The target is a STAS/SEC14 domain-containing protein from Polyangiaceae.

Target sequence: MSTSSSFEERFGPHRLRFEAPNQICTVLDGSLSVDEAQGIIDRIYEIGRKHGPLLSMLDVTRYKTSGERVRQVFLRGSTERIPVVAGAIFGASFPIRIAMSMVLTAGAHILPSRFSFPVTFVATEAEARAWLASHRPADSERTGPGELLPTGT

Starting nanobody binder, numbered sequentially along the chain: QVQLVESGGGSVQAGGSLRLSCAASGNTSGIAGMGWFRQAPGKEREGVAALFPRFGNTYYADSVKGRFTVSLDNAKNTVYLQMNSLKPEDTALYYCAAADISSVGSDDYEEYYLYWGQGTQVTVSA

Structure prediction before any mutation:
């Protein structure tokens, strides 16, 4: 039985909120540091291990692009699958859409086991929530207990 | 190396339509996505539309939403930009560009685009 409490944590100016039973909402405000990016991704892994596969909503309305070292947090390191079954990003400017699409596409090429979930970019939080709801697995039809198939090499 | 060849530019009256094509050739296996950019006289180059096929999503600058459509023909390695309801403000040199996954380390999103066409002129008369 999963813990049903919602909570919110800060990583510098950024916030990560868990909305029970299986949604995370991340708000990026300004640029990410390496420590902030690492903290957020590590926390997402921890939440997923406890609550199973997550729906991820990401607010980038106030996000500013981050340097190469921050992008490498997502593109190097753990081969563990990100415990997200669908992700929705909202508030992105055109340059931010390109930068994030590039990281996701490169990630899927370099670390395919880590980056194997659908992602969409929408304009508003309401649109993000509607899209994520359409990707919510039925409780009786969820794929396994959160363990993803390993990729062969 | 990837080579990009644009075509379809020209002159048109305001309210008219043009369709730009960009044919890609060479080793395209590392291409993450395609984009259209434009540069008007005296202005900085700006992104117009982008497509990253893995996601199936398209992205548009606010100034062209609802009027421009980007699409991809995988069989021909060709990306298109359909431009409708053209305005004099759309007058610019239009570039096709291809983003390579090896460029993900760059700080400027335009630097992701390693391959650029020579550009095709679009001129919209009042």
């Amino acid at each position: 039985m999963s813990t049903s409490s919602s909570f919110e944590e800060r990583f510098g100016p950024h916030r990560l909120r868990f909305e029970a039973p299986n949604q995370i909402c991340t708000v990026l405000d300004g640029s990410l540091s390496v420590d902030e990016a690492q903290g957020i991704i590590d926390r997402i892994y921890e939440i997923g291990r406890k609550h199973g596969p997550l729906l991820s909503m990401l607010d980038v309305t106030r996000y500013k692009t981050s340097g190469e070292r921050v992008r490498q947090v997502f593109l190097r390191g753990s081969t563990e699958r990100i415990p997200v079954v669908a992700g929705a990003i909202f508030g992105a400017s055109f340059p931010i859409r390109i930068a994030m699409s590039m990281v996701l596409t490169a990630g899927a090429h370099i670390l395919p086991s880590r980056f194997s979930f659908p992602v969409t970019f929408v304009a508003t939080e309401a649109e993000a929530r509607a899209w994520l709801a359409s990707h919510r697995p039925a409780d009786s039809e969820r794929t396994g207990p959160g363990e993803l198939l390993p990729t062969g090499t | 190396q990837v080579q990009l060849v644009e075509s379809g530019g020209g002159s048109v009256q305001a309210g008219g339509s043009l369709r730009l094509s960009c044919a890609a050739s060479g080793n395209t296996s590392g291409i993450a996505g395609m984009g259209w950019f434009r540069q008007a006289p005296g202005k900085e180059r700006e992104g117009v539309a982008a497509l990253f096929p893995r996601f199936g999503n398209t992205y548009y600058a606010d100034s062209v939403k609802g009027r421009f459509t980007v699409s991809l023909d995988n069989a021909k390695n060709t990306v298109y930009l359909q431009m409708n309801s053209l305005k004099p403000e759309d007058t610019a040199l239009y570039y096709c560009a291809a983003a390579d996954i090896s460029s993900v380390g760059s700080d400027d999103y335009e630097e992701y685009y390693l391959y650029w066409g020579q550009g095709t002129q679009v001129t919209v008369s009042a």

Every structure and effect reported here comes from a computer prediction, not a measurement.

## Mutant 1: Y112L

Is predicted binding stronger or weaker with Y112L? Weaker, so the starting design stays. In the binder's CDR3 loop, Y112 rests against target I98, A99 and M102. Leucine reaches the same residues, but may cover this nonpolar stretch of helix less well than a ring does. Binder Y59 also loses its hydrogen bond to target S101.

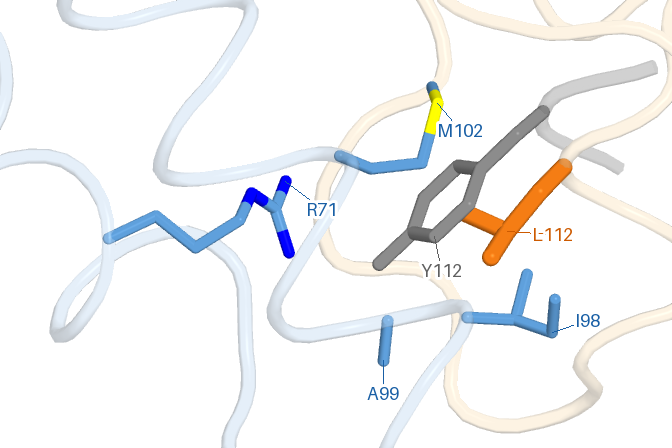
Y112L, with the old side chain in gray, the new one in orange, and target R71, I98, A99 and M102 in blue. In every panel, a dashed line is a polar contact in that particular model; the text follows the consensus of the predictions, so the two can differ.

## Mutant 2: F52W/D107L

If F52W/D107L were the only change, would predicted binding stay the same? No, it would fall sharply, and the pair is dropped. Binder F52, in CDR2, lies against target I98, S101 and M102, while D107, in CDR3, forms a salt bridge with target R71. The mutant cannot be placed reliably on the target. Tryptophan may crowd the helix and leucine removes a charge, but their effects are not separated.

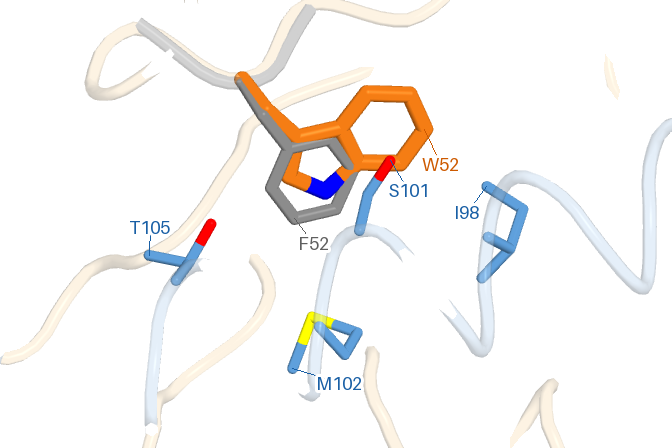
F52W beside target I98, S101, M102 and T105.

## Mutant 3: E110R

Would E110R hurt the binder's grip? No, binding is predicted to hold about steady, and the swap is not kept. Neither side chain at this CDR3 position makes lasting contact with the target, which probably explains why reversing the charge matters so little.

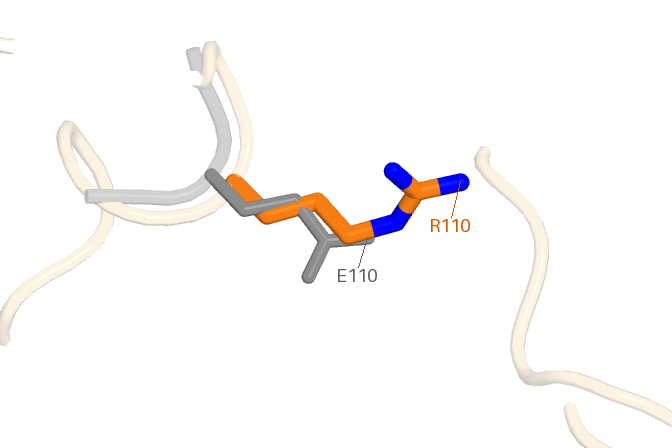
E110R, with no target residue near enough to draw.

## Mutant 4: V104M/D107W

What is the predicted effect of V104M/D107W on binding? Strongly negative, so neither swap stays. In CDR3, V104 nestles among target L75, M102, V103 and A106, and its backbone hydrogen-bonds to target R71. The mutant enlarges both side chains and gives up the charge behind the salt bridge. With no dependable bound structure, the blame cannot be divided.

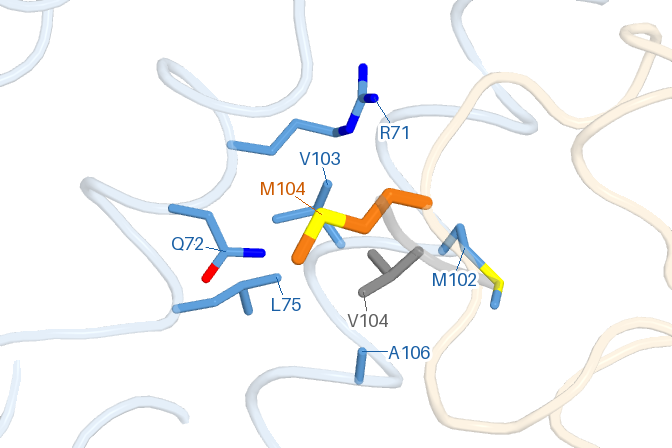
V104M laid onto the earlier design's pose, near target R71, L75, M102, V103 and A106.

## Mutant 5: F52L/Y109F

Does F52L/Y109F leave predicted binding unchanged? No, it drops steeply, and the pair is discarded. Leucine removes the binder ring that meets target I98, S101 and M102. Phenylalanine removes the hydroxyl from CDR3's Y109, which sits against target F94, P95 and I98. Losing a ring is the larger chemical change, but the mutant's placement is too uncertain to show a cause.

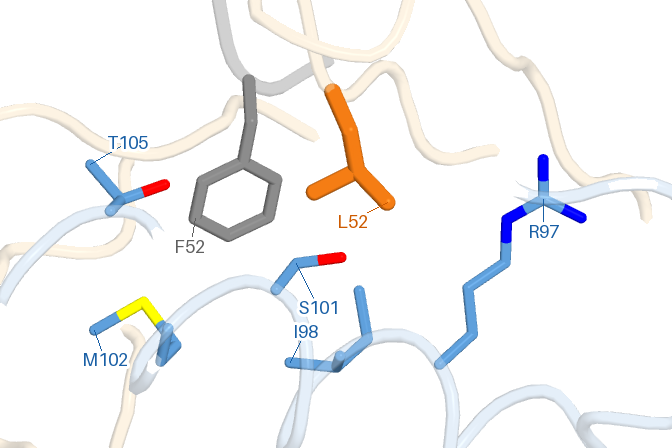
F52L near target R97, I98, S101, M102 and T105.

## Mutant 6: Y109F/Y113M

Which word fits the modelled binding of Y109F/Y113M, stronger or weaker? Weaker, so both CDR3 tyrosines stay. Binder F109 keeps target P95 and I98 but loses F94, and M113 gives up a glancing contact with target I98. Binder A32 also loses touch with target M102. Thinner coverage of this nonpolar surface may explain the decline, though either swap could be responsible.

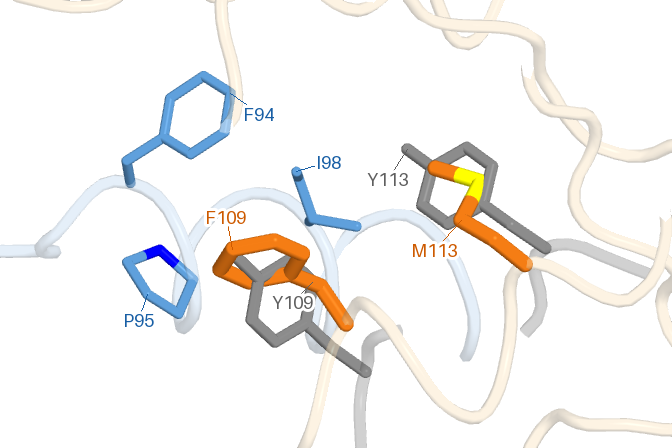
Y109F/Y113M beside target F94, P95 and I98.

## Mutant 7: G33V/Y112L

With G33V/Y112L as the only difference, would binding be expected to stay the same? No, it would be far weaker, and the pair is rejected. Binder G33, in CDR1, has no consistent target contact, yet this mutant finds no convincing bound position. Y112L alone does less harm and still meets the target helix, so G33V appears to add damage. Perhaps the binder's loops have no room for valine there.

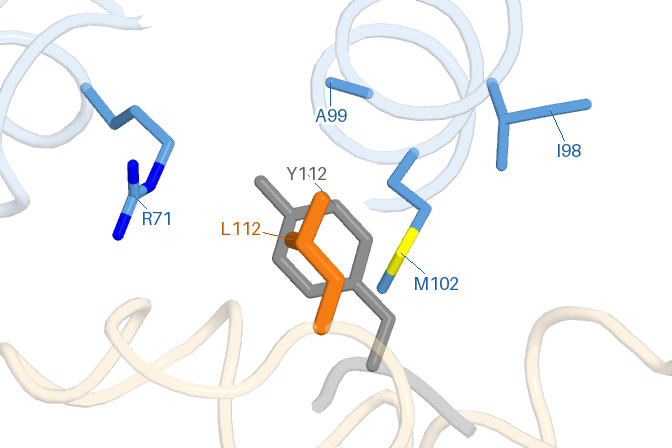
The Y112L swap near target R71, I98, A99 and M102.

## Mutant 8: D107S

Would D107S loosen the binder's hold? No, predicted binding is about the same, and D107 stays. Serine only grazes target R71, where aspartate makes a salt bridge. That bridge therefore seems dispensable, and the steep losses in mutants 2 and 4 more likely come from the partner swaps or from hydrophobic bulk at binder position 107.

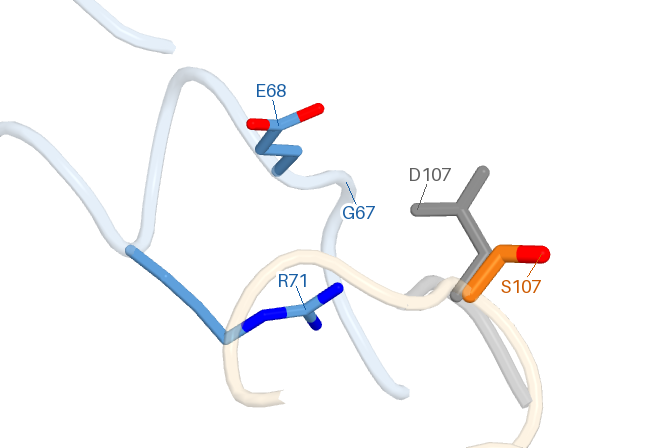
D107S beside target G67, E68 and R71.

## Mutant 9: F55Y

What is the computed effect of F55Y on binding? Neutral, so it is not adopted. Either CDR2 ring contacts target L104 and V119. Tyrosine gains a hydrogen bond to the backbone of L104 but loses contact with target S101, and binder Y59 loses its hydrogen bond to that serine. The gain and losses may cancel.

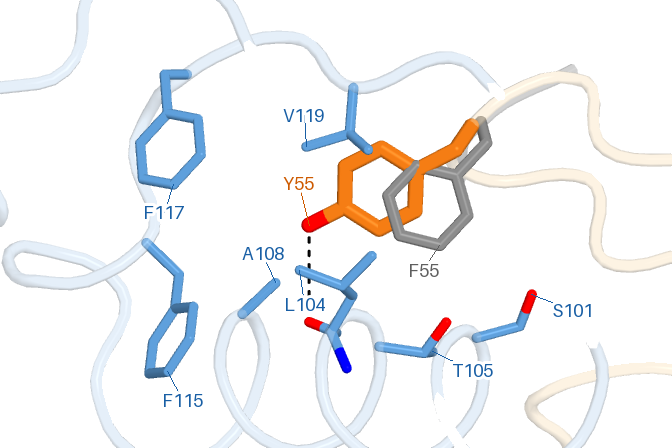
F55Y among target S101, L104, F115 and V119.

## Mutant 10: V104W/Y109F

Does V104W/Y109F leave modelled binding unchanged? Yes, roughly, so the starting design remains. Binder W104 keeps the backbone hydrogen bond to target R71 and spreads onto E68, R71, Q72 and R76, while losing V103. Binder F109 again lacks contact with target F94. A large ring evidently fits at position 104, but any benefit could be masked by Y109F.

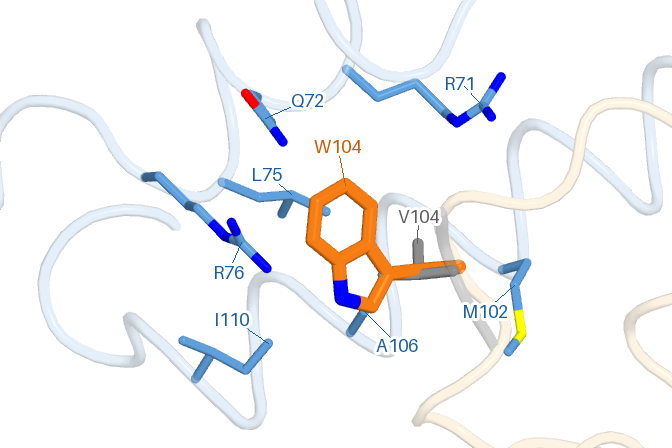
V104W near target R71, Q72, L75, R76, M102 and A106.

## Mutant 11: G105W

Stronger or weaker: how is G105W predicted to bind? Stronger, and it becomes the best design so far. In CDR3, G105 offers only a backbone hydrogen bond to target R71. Tryptophan preserves that bond and lies across target E68, R71, Q72, L75 and R76. Its broad ring probably helps by covering the leucine and the carbon-rich stems of the polar side chains on this helix.

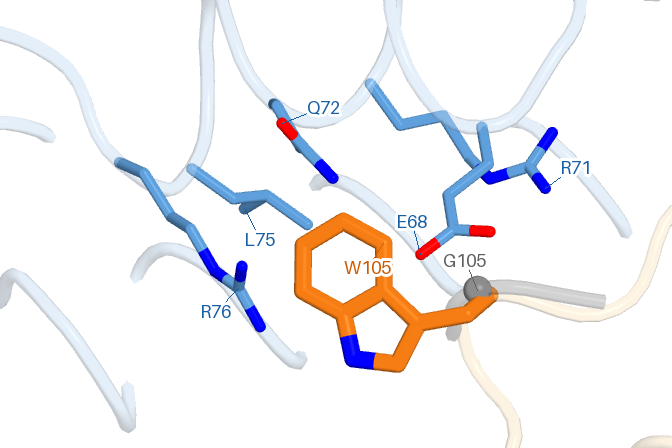
G105W beside target E68, R71, Q72, L75 and R76.

## Mutant 12: N57D

If N57D alone were added to the G105W design, would predicted binding remain the same? Yes, more or less, and the swap is left out. In CDR2, N57 leans on target F121, whereas aspartate only brushes R97, T120 and F121. New contacts from binder R54, F55 and Y59, to target T105, F121 and the A92 backbone respectively, may compensate.

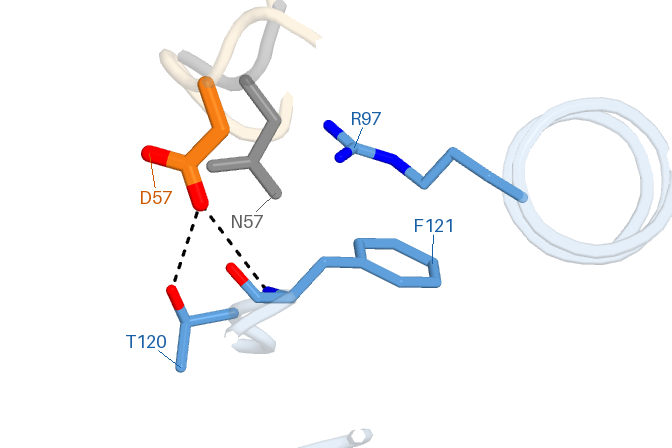
N57D near target R97, T120 and F121.

## Mutant 13: F52I/Y112F

Would F52I/Y112F hurt the grip on the target? Yes, predicted binding weakens greatly, and both swaps are set aside. Each new side chain still touches target M102, but both lose I98. Binder N57 also loses target F121, and fresh contacts from binder R54, F55 and A99 do not make up the difference. Uncovering I98 is a plausible cause, though neither swap is tested alone.

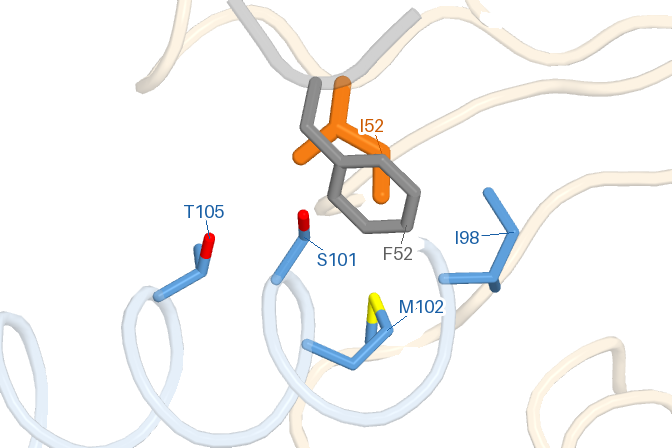
F52I beside target I98, S101, M102 and T105.

## Mutant 14: Y112L

With binder W105 in place, what is the expected effect of Y112L on binding? Negative, so Y112 stays. Leucine now holds only target M102, losing I98 and A99, and binder A50 also parts from I98. A decline in both backgrounds suggests that this site needs more reach or surface than leucine offers.

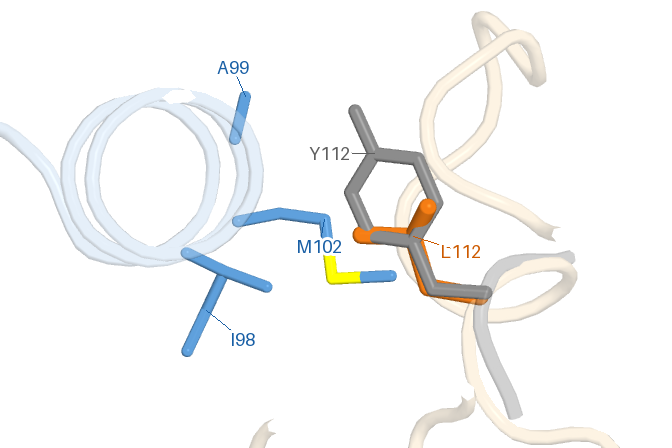
Y112L beside target I98, A99 and M102.

## Mutant 15: F52L/W105G

Is predicted binding unchanged by F52L/W105G? No, it falls a long way, and the G105W design stands. Glycine removes the binder ring that covers the target helix around L75, and no trustworthy complex emerges. This mutant is simply the starting design plus F52L. Because the starting design does settle onto the target, the comparison points to F52 as an anchor that leucine cannot replace.

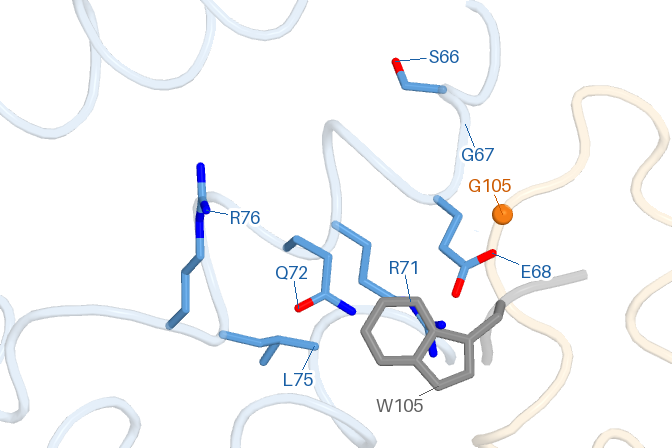
W105G near target E68, R71, Q72, L75 and R76.

## Mutant 16: Y59F/D100E

Is the computed binding of Y59F/D100E stronger or weaker? Stronger, and both swaps join G105W in the best design so far. In CDR2, F59 gives up the hydrogen bond to target S101 and the contact with F121, keeps F94 and R97, and gains S93. In CDR3, position 100 only skims target M102 before and after. The ring may sit better without its hydroxyl, but the contacts do not establish which swap helps.

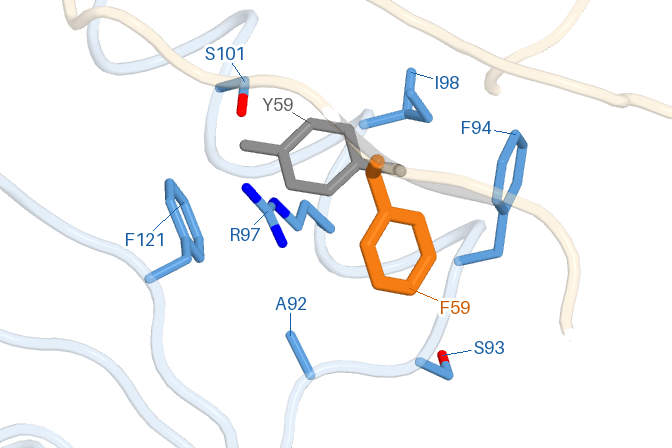
Y59F among target S93, F94, R97, S101 and F121.

## Mutant 17: G33A/F59Y

If G33A/F59Y were the only departure from the best design so far, would modelled binding hold? No, it would decrease sharply, so the pair is dropped. Binder Y59 regains its hydrogen bond to target S101, and A33 makes no lasting target contact. Meanwhile, binder A50 loses target I98, and binder F55 loses target L104. As with G33V, a side chain at position 33 may disturb the loops, though restoring tyrosine could also contribute.

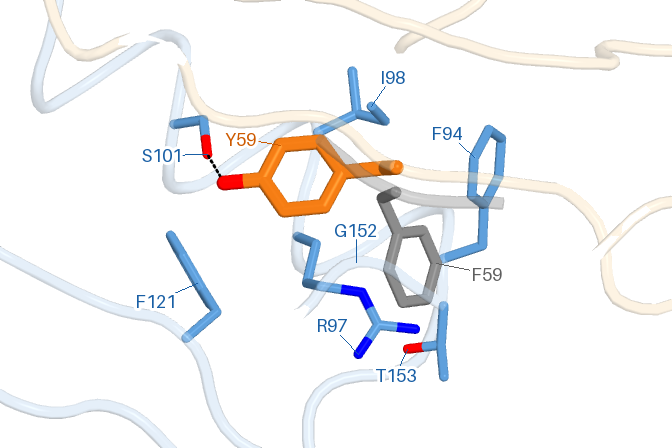
F59Y near target F94, R97, I98, S101 and F121.

## Mutant 18: I101V

Does I101V leave predicted binding where it is? Yes, about level, and the swap is not carried forward. In CDR3, valine keeps isoleucine's contacts with target A106 and H109 and adds I110. Either branched nonpolar side chain seems to suit this spot.

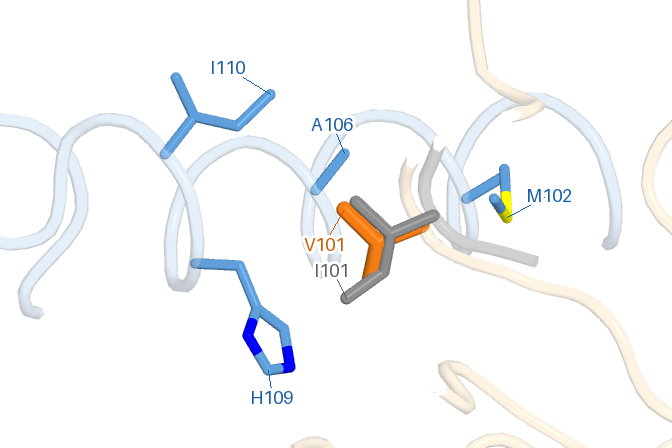
I101V beside target M102, A106, H109 and I110.

## What the target wants

The best design overall carries Y59F/D100E/G105W. It is predicted to bind better than the starting design, with moderate confidence in the modelled interface.

Final sequence: QVQLVESGGGSVQAGGSLRLSCAASGNTSGIAGMGWFRQAPGKEREGVAALFPRFGNTFYADSVKGRFTVSLDNAKNTVYLQMNSLKPEDTALYYCAAAEISSVWSDDYEEYYLYWGQGTQVTVSA

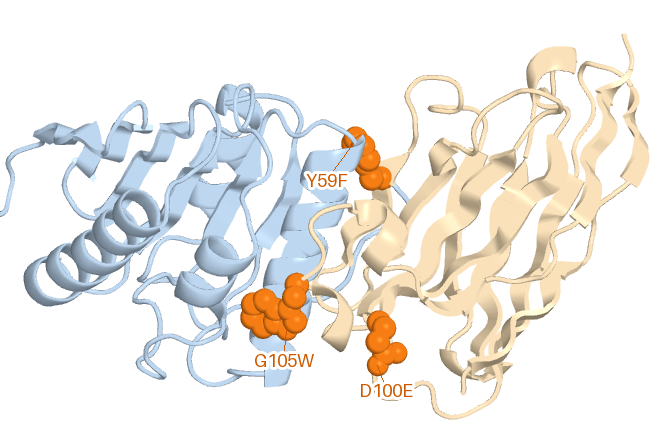
The final complex, with the target in pale blue, the binder in pale orange and the Y59F/D100E/G105W side chains as orange spheres.

The predictions favor aromatic cover over the target helix bearing I98 and M102, supplied by binder F52, Y109 and Y112. The case is clearest for F52 and Y112, since Y109 changes only alongside other swaps. Nearby, binder position 55 accepts phenylalanine or tyrosine against target L104 and V119, and position 101 accepts isoleucine or valine against target A106 and H109.

On the target helix bearing R71 and L75, they favor tryptophan at binder position 105, a nonpolar neighbor at 104, and preserved backbone hydrogen bonds to R71. Binder F59 and E100 are favored as a pair, while the charges at binder positions 107 and 110 seem to matter little.

The predictions argue against leucine at binder position 52 or 112. Every mutant that replaces F52, adds a side chain at G33 or puts a bulky hydrophobic residue at 107 fares far worse, so these changes are best avoided, although each comes with a second swap.